# Reading a minibinder interface on a pyridoxamine 5'-phosphate oxidase N-terminal domain

Target, an actinomycete protein containing this domain: MEPAAFYHGGSRRLQEAFGTRELAGHLARKYVTDALEDDHVRWISGADAVFVATVSPDGQPDCSYKGGLPGFVRVVDQRTLEIPSYDGNGMYRTLGNAAASGRVGLLFLFPELPAKLRVNGTSTVSRDAGGHQGAEAVLRIRVEQVFENCPRYLHDPATGTHSAHCPRPEYTPPEPAWKQKPEYDTLLPR

Starting binder, 87 residues: SFFDRLKERTKEKLKEFTDPEVKEFYKKAMDRLFALFSRPAESLDSEEILVFLEKLRKHLAAVAAYKANGGKEADKKELIKKGNEVL

Modelled complex:
Amino acid sequence: MEPAAFYHGGSRRLQEAFGTRELAGHLARKYVTDALEDDHVRWISGADAVFVATVSPDGQPDCSYKGGLPGFVRVVDQRTLEIPSYDGNGMYRTLGNAAASGRVGLLFLFPELPAKLRVNGTSTVSRDAGGHQGAEAVLRIRVEQVFENCPRYLHDPATGTHSAHCPRPEYTPPEPAWKQKPEYDTLLPR
Amino acid sequence: SFFDRLKERTKEKLKEFTDPEVKEFYKKAMDRLFALFSRPAESLDSEEILVFLEKLRKHLAAVAAYKANGGKEADKKELIKKGNEVL
């Protein structure tokens, strides 16, 4: 993805201040897509959980955990996802934010794999169940950005232990293997 | 691709294991996960995935206990038992 489409002025100012603008540009071009690839579709089609980030129209963020049977997040096409919403506690905070702001961020977390998949885009809410039996509404997402979390500083969810990359007072964590690749020799800050 | 990057990271994680038998069981379990998810999305059965994921999570929990307890023989036996249920 072109860096101008992925980064806003706040991100660019920090990239300039810390000397990471070229690195960030390389990462956006290499690793960020504007649609789901076949591997992403397969991954999402087997997922049983997703974190849903939303924002109110006045900028208040919120984050919700959604669980279901594997495949409960429906891949309609490479740019369209649907998440069923069932009768809950009546708050409708996630759906209300998604409908009013039109913005959503998804995090697909799979603890047994060393990767977390982010899918960001625009959102609408439909009261038509759309083939999701028992759903009172459907959160529909138009995909705009697909990329992975950085694995640095991740906890190991399967062990409950901290990653070897977590800093702590008596320990200097190892440099991540990706920083040692030749393609980053001129991109990393001092 | 996304799966190629995940497979590469799995190879890096395998270097964290010192016991060759534990390493082999972890590798085989992850190979089964990638094989399952390499099938076309329309051929994936939710119940098949659910059963596999429950077995895989139990194996990974046993691997976690093995690491957390300093590599005890009893924990190794348990993780092998759970690994065989994945395979």
């Amino acid at each position: 993805m072109e860096p101008a489409a992925f980064y806003h002025g706040g991100s660019r100012r920090l990239q300039e201040a810390f000397g990471t603008r070229e690195l960030a540009g390389h990462l956006a071009r290499k690793y960020v897509t504007d649609a789901l690839e076949d591997d992403h579709v397969r991954w999402i089609s087997g997922a049983d959980a997703v974190f849903v980030a939303t924002v109110s129209p006045d900028g208040q963020p919120d984050c919700s955990y959604k669980g279901g049977l594997p495949g409960f997040v429906r891949v309609v096409d490479q740019r369209t996802l649907e998440i069923p919403s069932y009768d809950g506690n009546g708050m409708y905070r996630t759906l209300g934010n998604a409908a009013a702001s039109g913005r959503v961020g998804l995090l697909f977390l799979f603890p047994e794999l060393p990767a977390k998949l982010r899918v960001n885009g625009t959102s609408t809410v439909s009261r038509d169940a759309g083939g999701h039996q028992g759903a009172e509404a459907v959160l529909r997402i138009r995909v705009e950005q697909v990329f992975e979390n950085c694995p640095r500083y991740l906890h190991d969810p399967a062990t409950g232990t901290h990653s070897a990359h977590c800093p702590r007072p008596e320990y200097t964590p190892p440099e991540p293997a990706w920083k040692q690749k030749p393609e980053y020799d001129t991109l990393l800050p001092r | 691709s996304f799966f190629d990057r995940l497979k590469e990271r799995t190879k890096e994680k395998l270097k964290e294991f010192t016991d060759p038998e534990v390493k082999e069981f972890y590798k085989k379990a992850m190979d089964r996960l990638f094989a399952l998810f390499s099938r076309p999305a329309e051929s994936l059965d939710s119940e098949e995935i659910l059963v596999f994921l429950e077995k895989l999570r139990k194996h990974l929990a046993a691997v976690a206990a093995y690491k957390a307890n300093g590599g005890k023989e009893a924990d190794k036996k348990e993780l092998i038992k759970k690994g065989n249920e994945v395979l």

The site combines a helical stretch of the target (D39 to G46) with nearby residues, including P70, E112, L113 and E148. Three binder helices cover it. All structures and binding effects here are computed, not measured, and may be mistaken.

Each mutant is compared with the reference, the best design so far, whose sequence is kept unless a mutant replaces it. Residues belong to the binder unless labelled as the target's. Substitutions made together share their outcome, so explanations are inferences.

## Helices 1 and 2, from target E148 to W43

The predicted effect of R5→F, R9→A and A64→R on binding is strongly detrimental. Both original arginines form salt bridges with target E148, which neither phenylalanine nor alanine can do. Position 64, against target T159, also gains bulk and charge. The mutant cannot be placed reliably, so its new contacts are unknown, but lost charge pairing is a plausible cause.

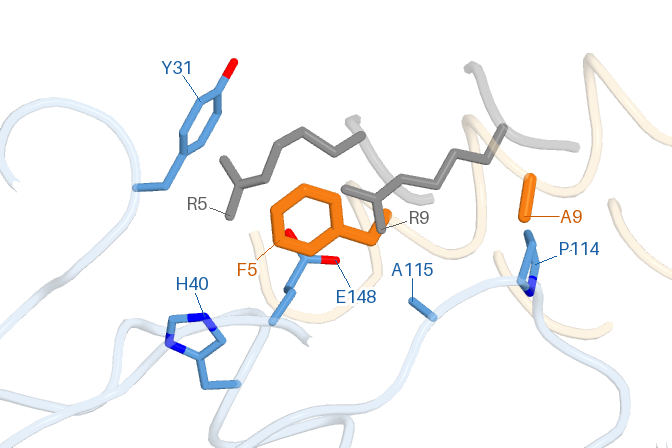
R5→F and R9→A overlaid on the reference pose near target Y31, P114 and E148, with old side chains gray, new ones orange and target residues blue. Dashes in these pictures mark polar contacts in a single prediction; a bond that most other predictions lack is treated as absent in the text.

With S1→N and L33→I, predicted binding falls sharply. S1 hydrogen-bonds to target D39, and L33 lies against target L113. Isoleucine branches closer to the backbone than leucine and may fit differently, but without a dependable pose the contacts do not explain so large a loss.

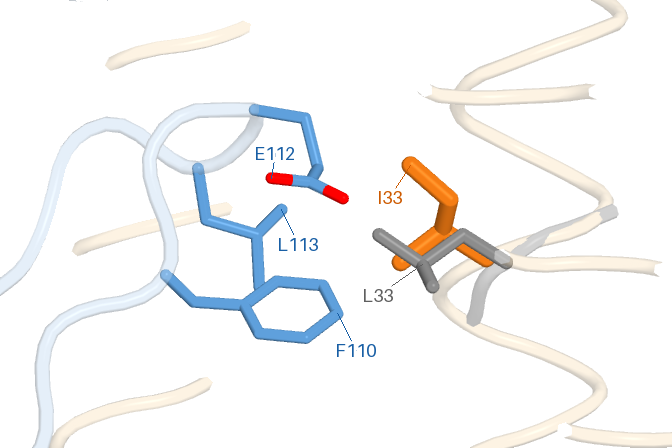
L33→I overlaid on the reference pose beside target F110, E112 and L113.

In our computational screen, F37→W with L53→F is predicted to weaken binding. F37 rests on target R42, W43 and G46, while L53 only grazes target G46 and its surroundings. Enlarging both may crowd this patch, although the mutant's placement is uncertain.

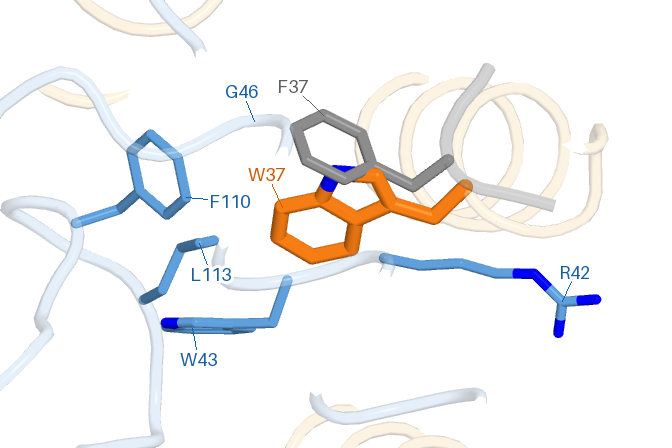
F37→W with target R42, W43 and G46.

## The ring at position 2 and the face of helix 3

F2→N, L50→M and L56→K together are likely very detrimental to binding. F2 lies among target D39, H40, W43 and E148, where a small amide would cover much less surface. L50 meets target P70 and L56 meets target E112. Lysine might complement that glutamate, but no reliable pose emerges to show it.

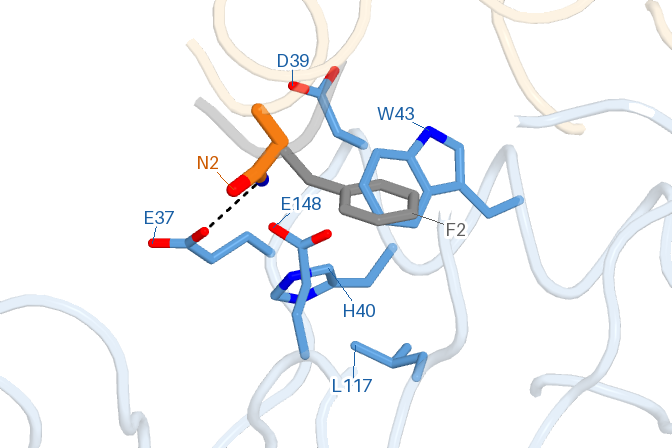
F2→N among target D39, H40, W43 and E148.

The modelled effect of F34→P, L44→F and R57→E is highly unfavorable, and the pose is unresolved. R57 pairs with target D48 and E112, both of which should repel glutamate. Proline removes the ring that meets target L113 and may distort helix 2. L44 has only marginal contact to lose.

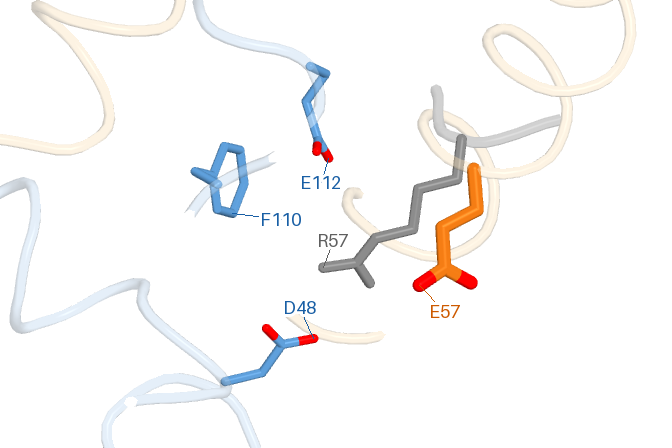
R57→E overlaid on the reference pose near target D48 and E112.

## Around target E112, L113 and P70

Predicted binding drops steeply with L33→K and L60→K. The leucines lie against target L113 and E112, respectively. No trustworthy complex results, perhaps because a nearby acid cannot repay the cost of putting charges into packed positions.

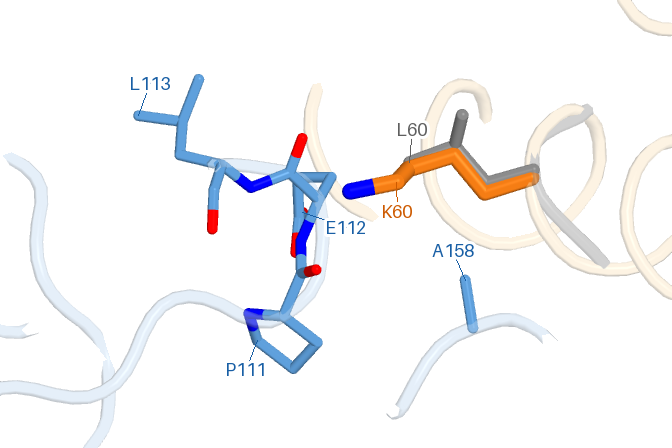
L60→K overlaid on the reference pose near target E112, L113 and A158.

Our screen predicts that M30→F with K67→A greatly weakens binding. M30 contacts target L113, whereas K67 has no persistent partner on the target. A rigid ring may fit less well than flexible methionine, though the mutant's position is too uncertain to tell.

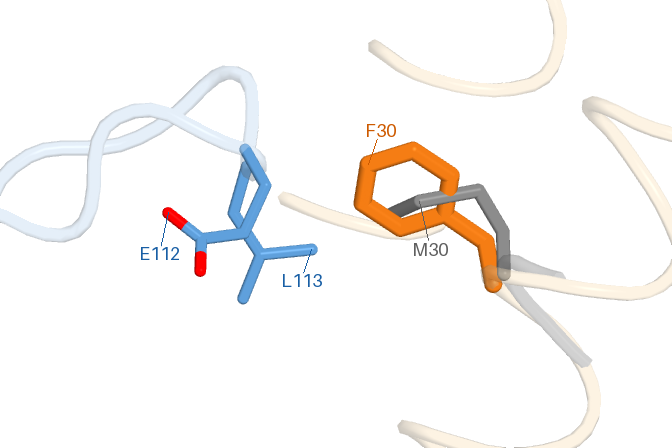
M30→F overlaid on the reference pose beside target E112 and L113.

S46→P with L53→K is likely highly beneficial for binding. Where L53 only brushed the target, K53 hydrogen-bonds to the backbone of target G46 and both packs against target E112 and forms a salt bridge with it. Lysine suits this spot, offering a hydrocarbon stem and a positive tip.

P46 gives up serine's hydrogen bond to the backbone of target P70, but proline may steady the start of helix 3. Elsewhere, L6 gains contact with target L113, while F3 and R9 lose contact with target R42 and P114, respectively. Either substitution could contribute, and both enter the reference.

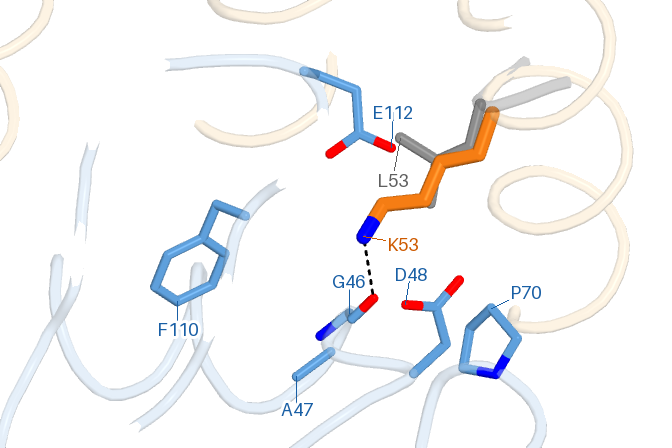
L53→K with target G46, D48, P70 and E112.

## The N-terminus against target D39 and W43

The computed effect of F3→Q and M30→Q on binding is severely detrimental. F3 covers target D39 and W43, and M30 meets target L113. Making both polar may remove too much hydrophobic contact, but the mutant has no settled pose, and the two effects cannot be separated.

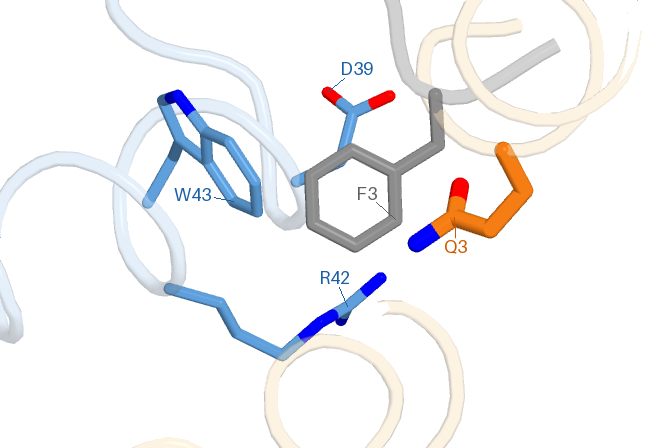
F3→Q overlaid on the reference pose near target D39, R42 and W43.

With F2→Y, A41→N and K53→E, predicted binding goes far down. Glutamate cannot donate K53's hydrogen bond and should repel target E112. Tyrosine adds a hydroxyl to a ring enclosed by target H40, W43, L117 and E148, and asparagine enlarges the residue touching target R42. These possible costs remain untraced without a credible pose.

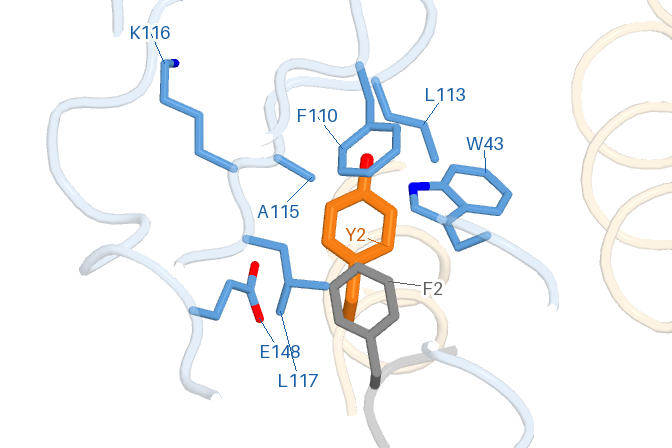
F2→Y overlaid on the reference pose near target W43, L117 and E148.

In the screen, F2→S with I49→M is predicted to weaken binding greatly, leaving the placement unclear. Serine cannot fill the space of the F2 ring, and methionine reshapes the contact with target G46 and P70. Asparagine, tyrosine and serine at position 2 all accompany large predicted losses, suggesting a preference for a large, wholly nonpolar side chain.

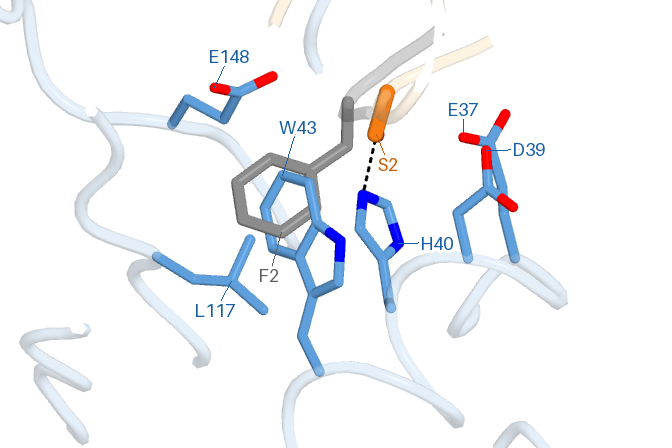
F2→S among target H40, W43, L117 and E148.

## Packing along target R42 to G46

F37→Y, P46→L and A61→M are likely very detrimental to binding. Y37 still meets target W43 and G46 and hydrogen-bonds to the latter's backbone, but loses F37's packing and backbone hydrogen bond with target R42. L46 reaches target L69 and P70, M61 skims target A158 and T159, and I49 loses target G46. The new contacts, including a salt bridge from K53 to target D48, apparently do not compensate.

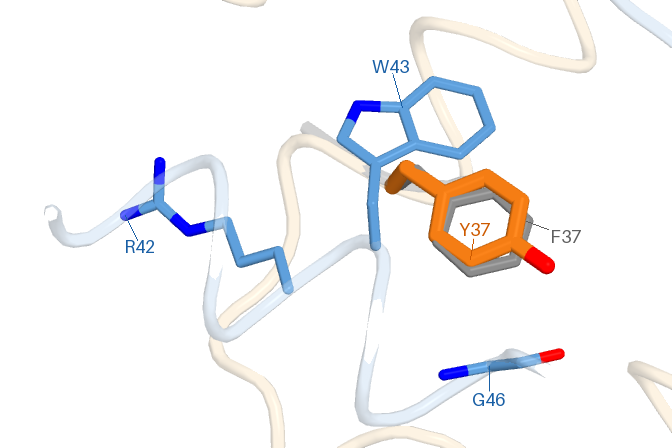
F37→Y with target R42, W43 and G46.

The predicted effect of L33→W, I49→L and A64→L is unfavorable. W33 keeps the reference's contact with target W43 and adds target L113. L64 adds target D156 to target T159, while L49 keeps target P70 but loses target G46. Meanwhile F37 loses its packing on target W43 and its hydrogen bond to target R42, so added bulk may displace a useful neighbor.

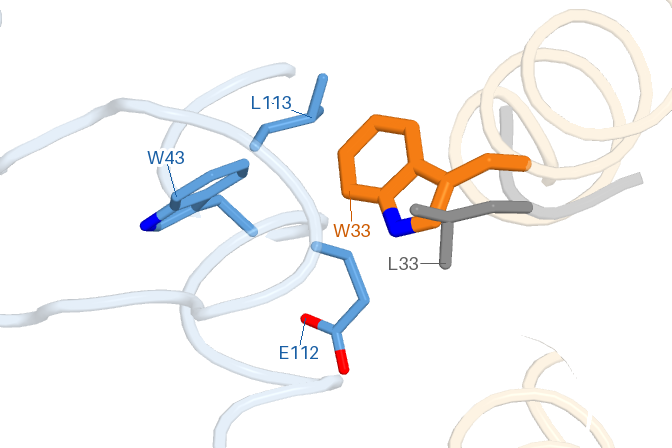
L33→W with target W43, E112 and L113.

Predicted binding goes up with F3→Q, T10→V and I49→V. Q3 keeps the backbone hydrogen bond and packing with target D39, and trades ring packing on target W43 for a hydrogen bond, which an amide can make. V10 loses threonine's faint contact with target L113, and the smaller V49 keeps target P70 but leaves target G46.

F2 now reaches target F110, F34 reaches target W43 and A41 reaches target V41. These gains may offset K53's lost salt bridge with target E112. All three substitutions enter the reference. Since F3→Q is tolerated here, suspicion for the earlier loss shifts toward M30→Q.

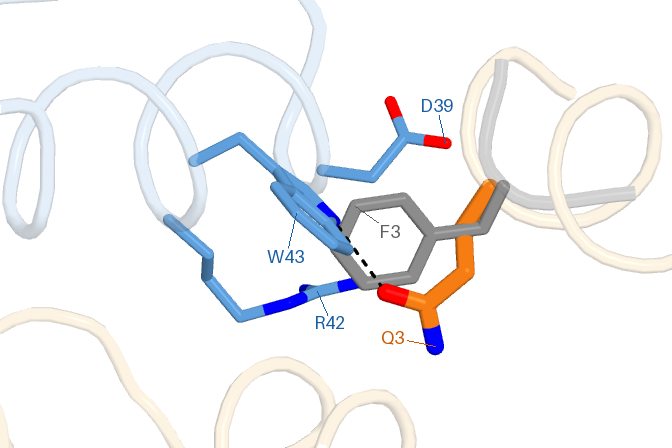
F3→Q with target D39, R42 and W43.

## The rim and the loop after helix 2

Our screen predicts weaker binding for R39→H with A61→V. Histidine, like arginine, only brushes target R42, and valine makes faint contact with target T159 as well as target A158. L60 loses target A158, while L33 and L44 gain contacts. These small shifts do not clearly explain the decline.

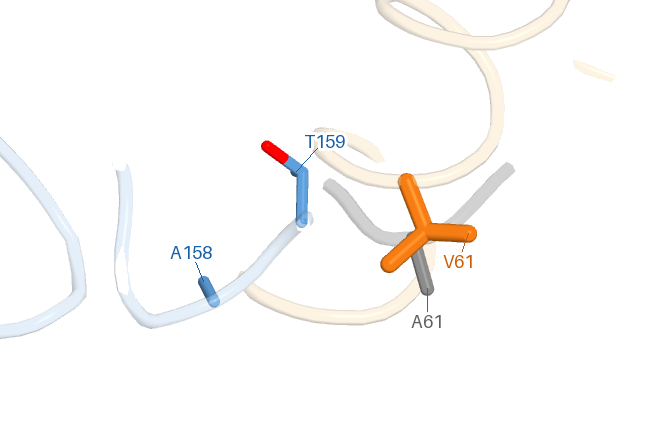
A61→V beside target A158 and T159.

L33→I, F37→R and S38→R are likely, relative to the reference, strongly detrimental to binding. I33 adds target E112 to its contact with target W43, and R38, like serine, hardly meets target R42. R37 hydrogen-bonds to the backbone of target R42 and forms a salt bridge with target E112, but no longer packs against target R42. A41 also loses target V41 and R42, and F2 loses target F110. A new charge pair seems a poor exchange for this packing.

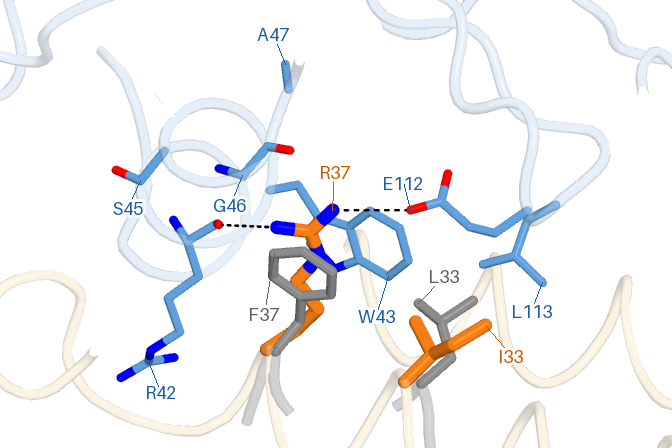
F37→R and L33→I with target R42, W43, G46, E112 and L113.

The modelled effect of S1→N, M30→L and A41→E is markedly detrimental, with no reliable pose. S1 now has little contact with target D39. Leucine changes the shape meeting target L113, and glutamate brings bulk and charge where A41 fits against target V41 and R42. Either could disturb the packing.

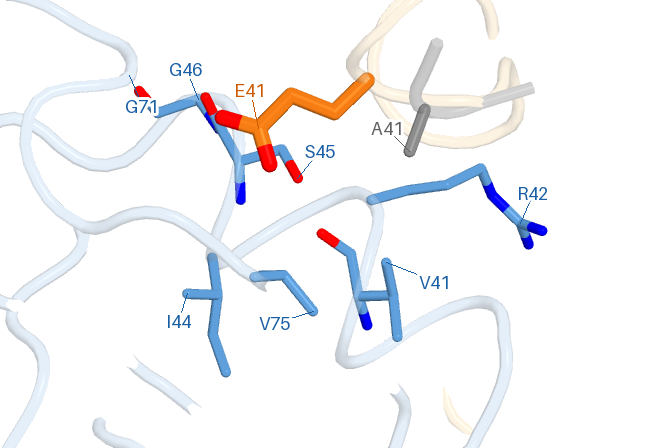
A41→E overlaid on the reference pose near target V41, R42 and S45.

## What this surface asks of a binder

The best design carries F3→Q, T10→V, S46→P, I49→V and L53→K. It is predicted to bind far better than the start, with a confidently modelled interface.

Final sequence: SFQDRLKERVKEKLKEFTDPEVKEFYKKAMDRLFALFSRPAESLDPEEVLVFKEKLRKHLAAVAAYKANGGKEADKKELIKKGNEVL

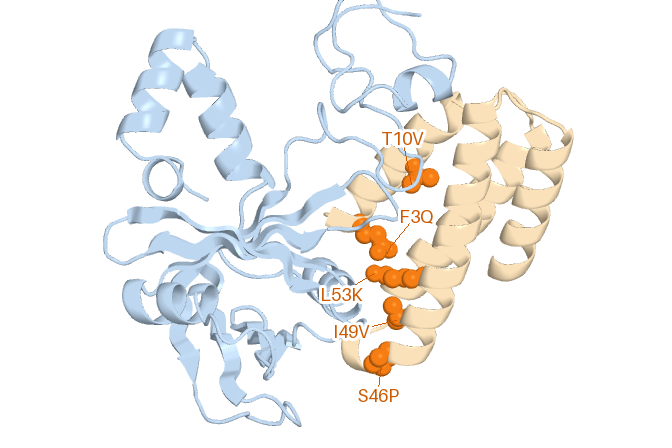
The final complex, with the target pale blue, the binder pale orange and side chains that differ from the start as orange spheres.

The predictions favor nonpolar packing around target W43 and L113, supplied by F2, L6, M30, L33, F34 and F37. They support keeping phenylalanine at 2 and 37 and methionine at 30, although every alternative comes with other substitutions. Position 3 accepts a hydrogen-bonding amide. Small A41 suits target V41 and R42, V49 and L50 cover target P70, and L56 and L60 lie against target E112.

Around this core, the predictions favor positive side chains facing the target's acids: R5 and R9 at target E148, R57 at target D48 and E112, and K13 at target D156. They also favor lysine at 53, reaching the backbone of target G46, in combination with proline at 46.

They disfavor acids at 53 and 57, charges replacing the packed residues at 33, 37 and 60, and extra bulk at 41, 61 and 64. An added contact is a poor guide to predicted binding when it comes at the expense of existing packing along target R42 to G46.